Mutational analysis of a minibinder against an Apea-like HEPN domain

The target is an Apea-like HEPN domain-containing protein from Mycobacteriales, possibly a single domain of it, with the sequence: MTTVEVELINIAVAIEYWVGACKKDSGSRPQWTKVKNRGYAELLAMHVGSEFREFVGGDECKWARLFWDRYTALKHDPLVSYDSYEISTLMRSGRILLMCALLNRVAGSKEPTRWICQSTQFYGLGERIQDLMASKPKLFRR

The starting binder is a three-helix, 68-residue miniprotein: MTEEEIEQLLYEILNEYFGDYDDDEPLSDVAFRYADEAADFVIEHSEEIENATDEELKELLIKYKEEK

The predicted pose of the binder on its target:
Amino acid sequence: MTTVEVELINIAVAIEYWVGACKKDSGSRPQWTKVKNRGYAELLAMHVGSEFREFVGGDECKWARLFWDRYTALKHDPLVSYDSYEISTLMRSGRILLMCALLNRVAGSKEPTRWICQSTQFYGLGERIQDLMASKPKLFRR
Amino acid sequence: MTEEEIEQLLYEILNEYFGDYDDDEPLSDVAFRYADEAADFVIEHSEEIENATDEELKELLIKYKEEK
Repeated sequence: MTTVEVELINIAVAIEYWVGACKKDSGSRPQWTKVKNRGYAELLAMHVGSEFREFVGGDECKWARLFWDRYTALKHDPLVSYDSYEISTLMRSGRILLMCALLNRVAGSKEPTRWICQSTQFYGLGERIQDLMASKPKLFRR
Repeated sequence: MTEEEIEQLLYEILNEYFGDYDDDEPLSDVAFRYADEAADFVIEHSEEIENATDEELKELLIKYKEEK
């Protein structure tokens, strides 16, 4: 298993913990308490702000399903091989999601997500993610 | 908030919790440099974050910044 694949798994685990914390706070959001495990990345992506949805190509659910599909495949068979550019792109977008979640919580608003996802510094990553999502339309469409 | 107010907020957060930011450095470069550190913090401290209030999270960030 490559370093990039290990990082993807670690990000997925962190997403699970983050969403778990939000579900424990039953006063935070009704939608968090009503959603099953199969939606951790989708729930967090929806939570951090609509600018992350745009950053990953307009359909955060499709992004989350691809992310989780790769995570579960790698977790169950660490010898499975995926294109390293694809895994790196998913890994890096997952890191942006965690950065957004953390900075929003510290700031007390979703302005960090807006600034980060619309930043010129991350524009190239945004284009990479959007191109990746376009290459896999049928399996991961919402 | 205006774009300038958002940038100032992010400068303060990044400088206080993630590293020594020089005021000559563009915020976009600072955020890009510390994106991995922010994500690493969440990955490494997920259980503590899970149980923390927003104020406790800020205290955790300062605590672990000082331990670097």

The site is largely helical. Target residues W18, M99, L102, V106, W115 and F122 form a hydrophobic surface, accompanied by the basic K24, R95 and R105 and the polar Q121. Binder helix 2 supplies most of the contacts, supported by helices 1 and 3. All structures and binding outcomes here are computational estimates, and none has been measured. Each design is compared with its parent, the best design up to that point, and mutations always refer to the binder.

1. A31L with D54Q is predicted to be advantageous and becomes the parent. In helix 2, alanine touched target W115, whereas leucine reaches M99, I116 and F122, plausibly burying more hydrophobic surface. In helix 3, position 54 trades a salt bridge with target R105 for packing and a backbone hydrogen bond at V106. The binder also shifts, and neither mutation can be credited alone.

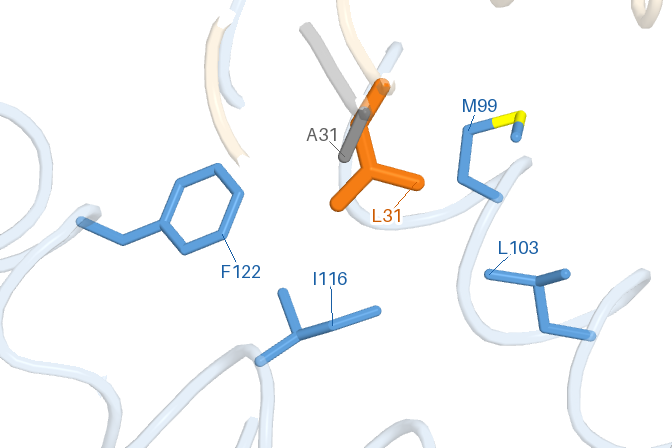
A31L near target M99, L103, I116 and F122 (blue), with the old side chain gray, the new one orange and the old binder overlaid on the new pose. In every panel, a dashed line is a polar contact in that particular model; the text follows the consensus of the predictions, so the two can differ.

2. I6W is also predicted to be advantageous and is carried forward. This helix 1 residue exchanges contact with target E111 for S119 while staying against W115, and binder E3 gains hydrogen bonds to target T120. The broad indole may seat this end of the helix better, although binder L10 loses some packing.

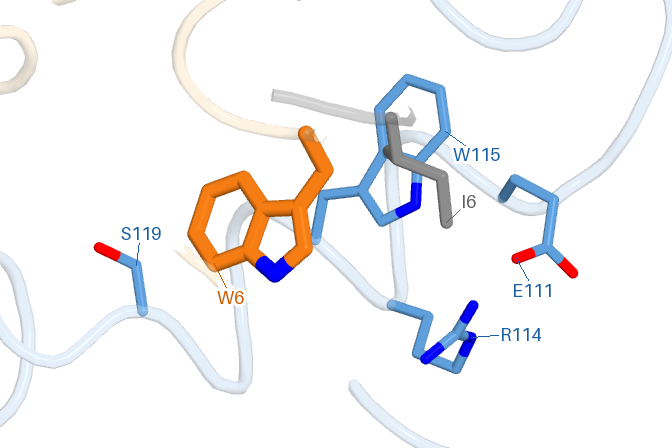
I6W beside target E111, R114, W115 and S119.

3. E7Q with E50D is predicted to be tolerated, leaving the parent in place. Position 7 in helix 1 loses its hydrogen bond to target Q121. In helix 2, the shorter D50 keeps target A21 and exchanges K24 for C22, but its negative charge still lies near D25, so any repulsion there probably persists.

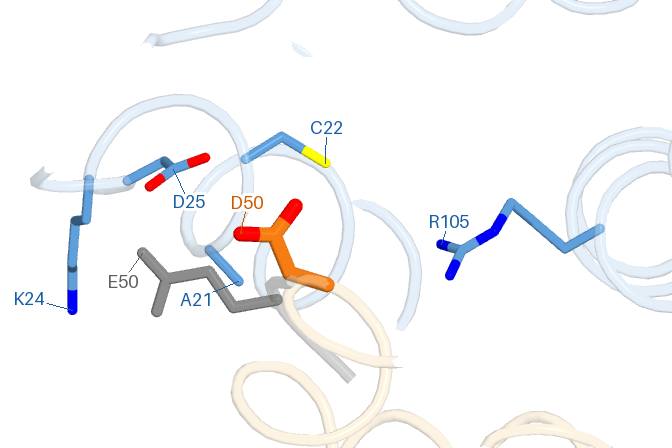
E50D among target A21, C22, K24 and D25.

4. The pair L31D and D36E is predicted to be severely damaging. No reliable complex emerges, so new contacts cannot be assigned. D36E retains the charge that paired with target R95, making L31D the likelier cause: a carboxylate would be costly to bury against target M99, I116 and F122.

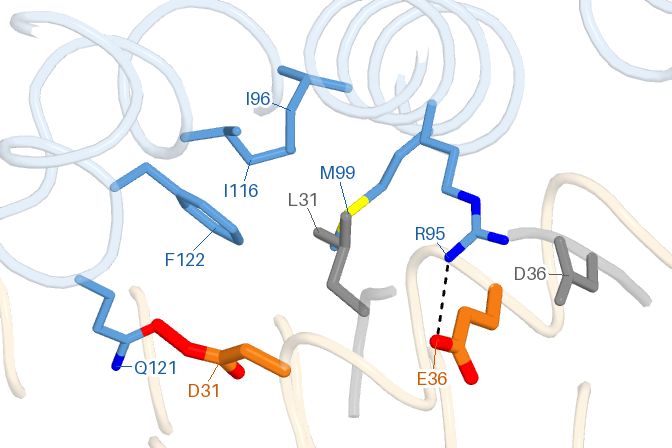
L31D and D36E with target R95, M99, I116 and F122.

5. Combining L27K with A52V is predicted to be strongly damaging. The binder moves and loses two backbone hydrogen bonds, from position 27 in helix 2 to target Q121 and from loop position 52 to target R105. The added charge or the branched valine may disturb backbone placement, but their effects cannot be separated.

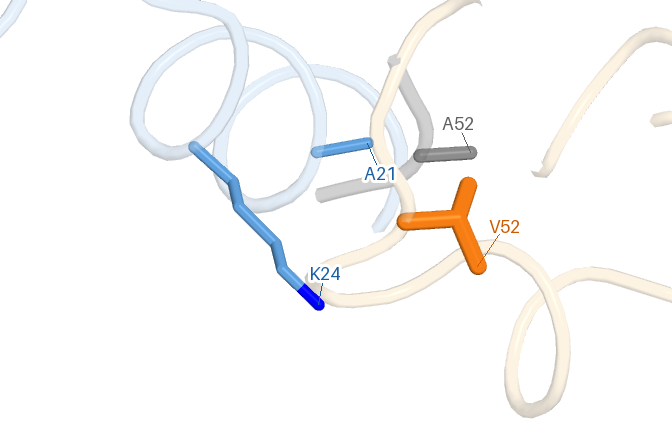
A52V near target A21 and K24, with the old binder superimposed on the new pose.

6. L27I is predicted to be tolerated and is not retained. Isoleucine preserves the backbone hydrogen bond to target Q121 and adds packing against that residue, suggesting that either aliphatic side chain can hold the backbone in place.

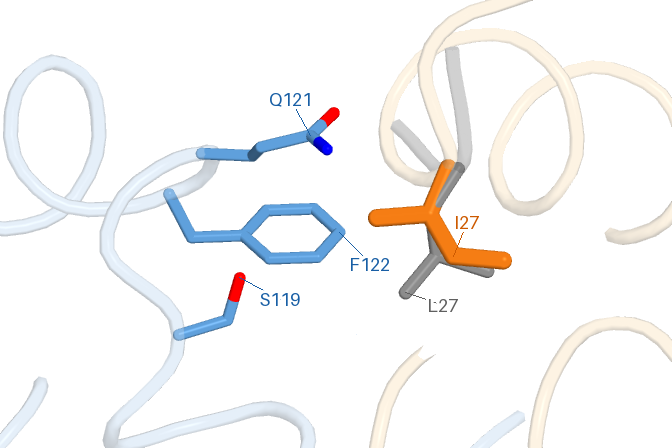
L27I beside target S119, Q121 and F122.

7. Together, E3A and L10V are predicted to be damaging. Alanine forfeits the hydrogen bonds to target T120, and valine only grazes target W115 where leucine rested on both W115 and I116. Either truncation could loosen helix 1.

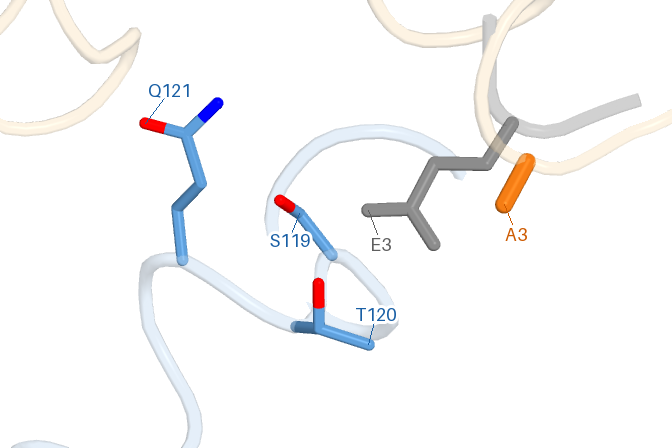
E3A near target S119, T120 and Q121.

8. E7S with L10F is likewise predicted to be damaging. Serine loses the hydrogen bond to target Q121, while phenylalanine keeps target W115 and I116 and adds L103, which binder F18 ceases to touch. Since design 3 tolerates losing that bond, crowding by the ring is a plausible but unproven cause.

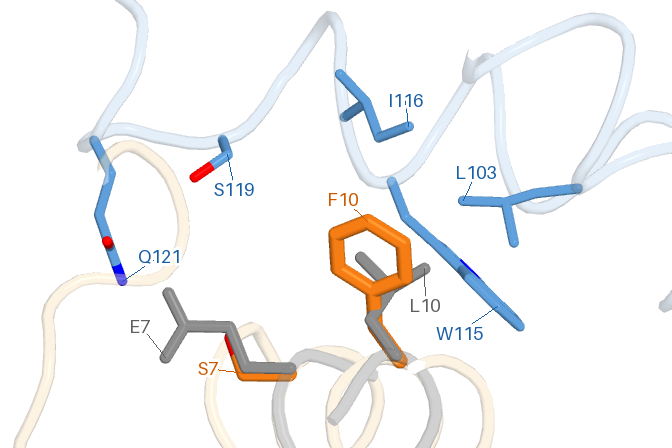
L10F and E7S with target L103, W115, I116 and Q121.

9. The design carrying L31A and I43V is predicted to be damaging. Alanine loses target I116 and scarcely reaches M99 and F122. Farther along helix 2, valine keeps target A14 and Y17 but loses V13. Both mutations remove hydrophobic packing, and both may contribute.

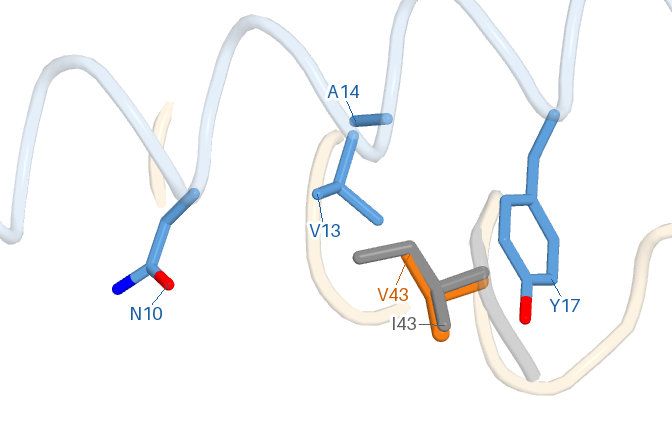
I43V alongside target N10, V13, A14 and Y17.

10. Y34R and N51Y, both in helix 2, are together predicted to be severely damaging. Position 34 remains at the margin of target M99, while position 51 goes from brushing target D25 to resting on K24. Helix 1 contacts with target L103 and W115 rearrange, but the local contacts do not explain so large an effect.

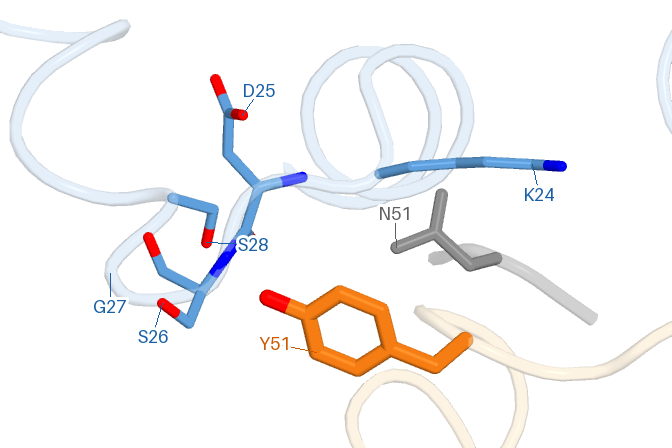
N51Y near target K24, D25, S26 and G27.

11. F18L is predicted to be tolerated, and the parent stands. The helix 1 phenylalanine lies against target M99, L102 and L103, all of which leucine only skims. Close aromatic packing here therefore appears dispensable.

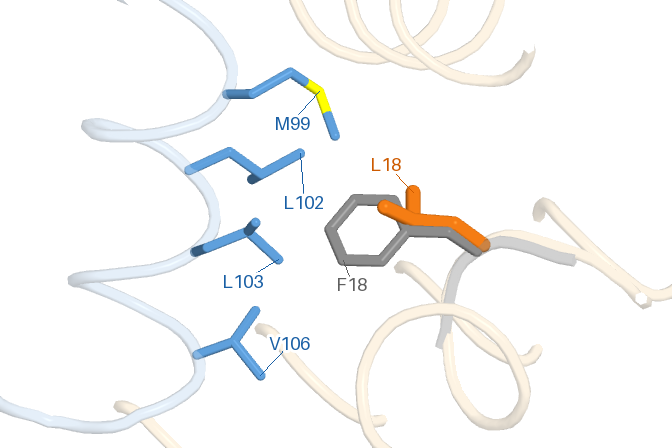
F18L with target M99, L102, L103 and V106.

12. On its own, L10Q is predicted to be damaging. Glutamine loses target W115 and hardly meets I116. This single mutation isolates position 10 and suggests that a polar amide is a poor substitute for leucine on this nonpolar patch.

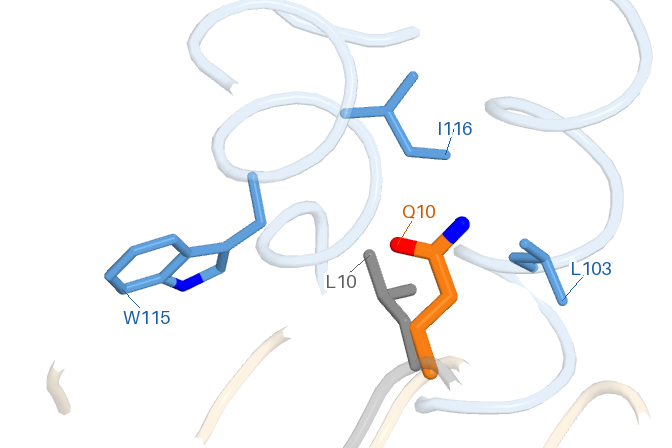
L10Q beside target L103, W115 and I116.

13. S28G paired with Q54M is predicted to be highly damaging. Position 28 loses its backbone hydrogen bond to target Q121 and most of its contact with F122, and glycine may also destabilize helix 2. Methionine cannot reproduce the glutamine's hydrogen bonds to the target backbone at V106 and A107. Binder E3 also releases target T120, so the losses are spread across the interface.

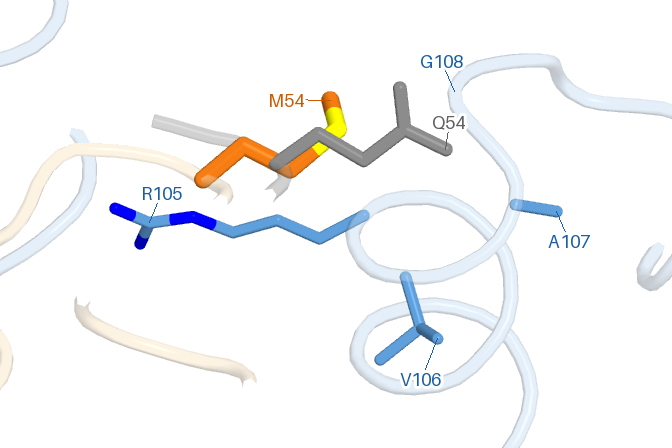
Q54M near target R105, V106, A107 and G108.

14. A39K with K58R is predicted to be tolerated and is not carried forward. In helix 2, lysine lies against target N10 and A14, which alanine hardly reached. In helix 3, arginine keeps the packing on target V106 and adds a hydrogen bond to its backbone. The cost of ordering long side chains may offset these gains.

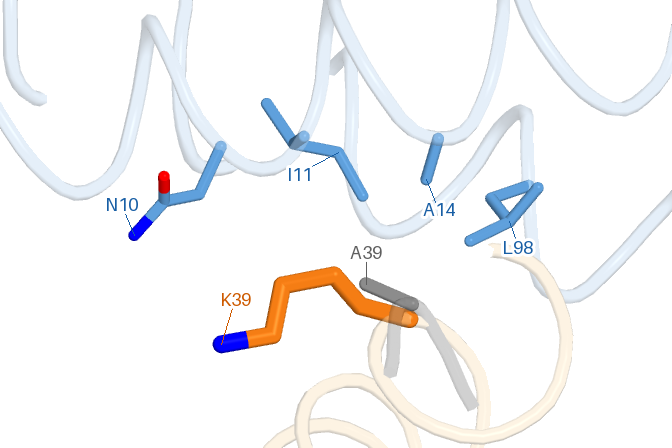
A39K among target N10, I11, A14 and L98.

15. The charge reversal E7R is predicted to be tolerated, with no change of parent. Arginine gives up the hydrogen bond to target Q121 and only brushes T120 and Q121. As in design 3, neither that bond nor the negative charge seems necessary.

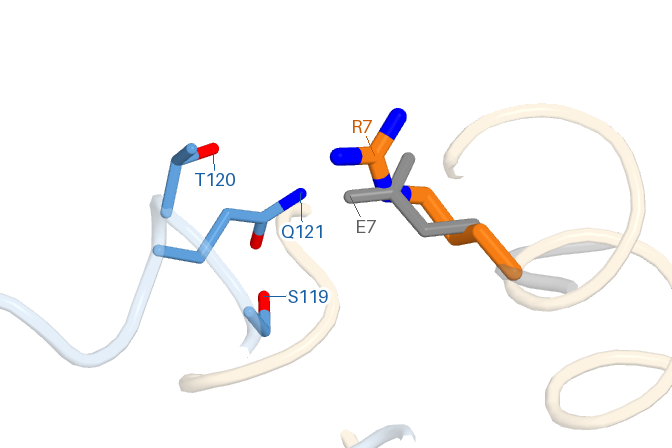
E7R beside target S119, T120 and Q121.

16. D36Q with Q54D is predicted to be advantageous and becomes the new parent. Q36 gives up the salt bridge to target R95 but removes a negative charge close to binder E7. The restored D54 exchanges hydrogen bonds to the target backbone for packing and a salt bridge with target R105. Relief of repulsion, the recovered ion pair or both could account for the gain.

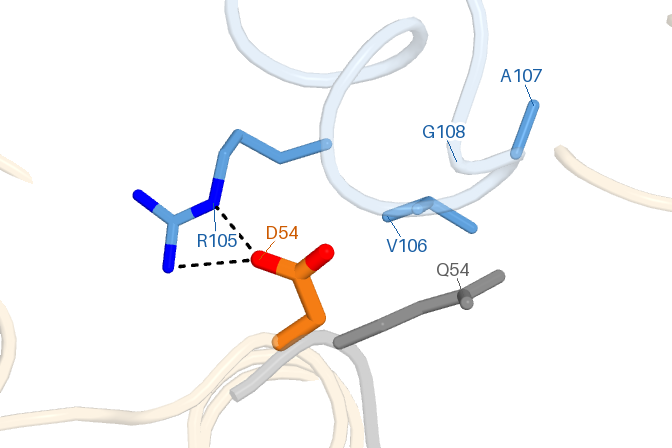
Q54D with target R105, V106, A107 and G108.

17. Y17F combined with L31N is predicted to be severely damaging. Binder position 17, in helix 1, still rests on target V106. N31, however, leaves target M99, I116 and F122 for a marginal contact with W115, and the binder shifts. Loss of the leucine is the likelier cause, consistent with designs 4 and 9.

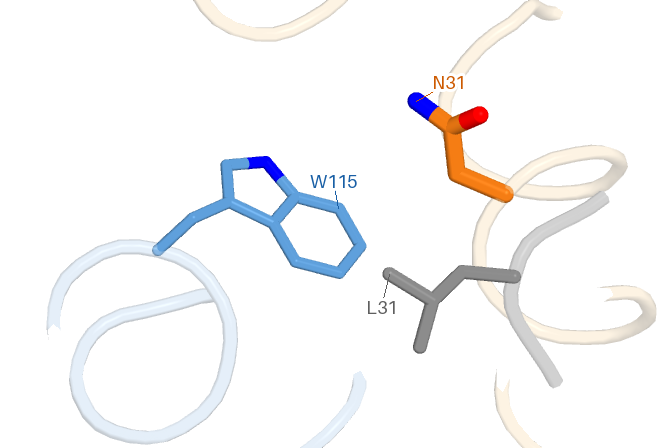
L31N near target W115, with the old binder overlaid on the new pose.

Design 16 is the best overall, with a confidently modelled interface and a large predicted improvement over the start. It carries I6W, A31L and D36Q, position 54 having returned to aspartate: MTEEEWEQLLYEILNEYFGDYDDDEPLSDVLFRYAQEAADFVIEHSEEIENATDEELKELLIKYKEEK

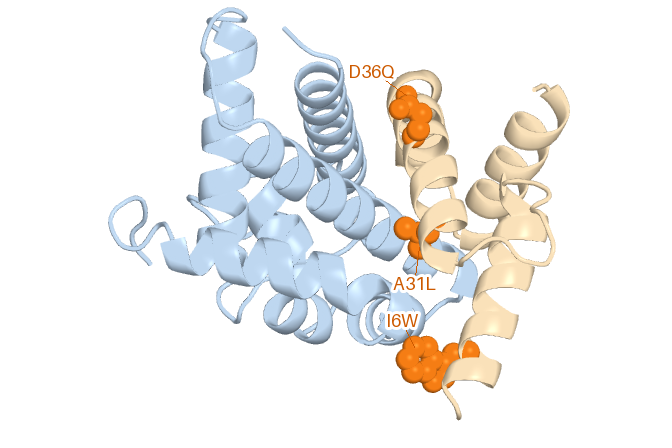
The final complex, with the target pale blue, the binder pale orange and the I6W, A31L and D36Q side chains as orange spheres.

The predictions favor a binder that covers the target's hydrophobic surface with well-fitted nonpolar side chains. Single mutations support tryptophan at position 6, against target W115 and S119, and leucine at position 10, against W115 and I116. Leucine at position 31, on target M99, I116 and F122, is consistently favored, although it is never varied alone. Binder F32, V42 and I43 extend the modelled packing along helix 2.

Around this core, the favored design keeps hydrogen bonds from E3 to target T120, from the backbone of L27 and S28 to target Q121, and from the backbone of A52 to target R105. It combines a neutral Q36 with an acidic D54 facing that same arginine. Positions 7, 18, 39, 50 and 58 allow some variation without predicted gain. The predictions argue against small or polar residues at positions 10 and 31 and, less certainly, an aromatic ring at 10. They also disfavor the pairs L27K with A52V, S28G with Q54M, and Y34R with N51Y, in which the individual contributions remain unresolved.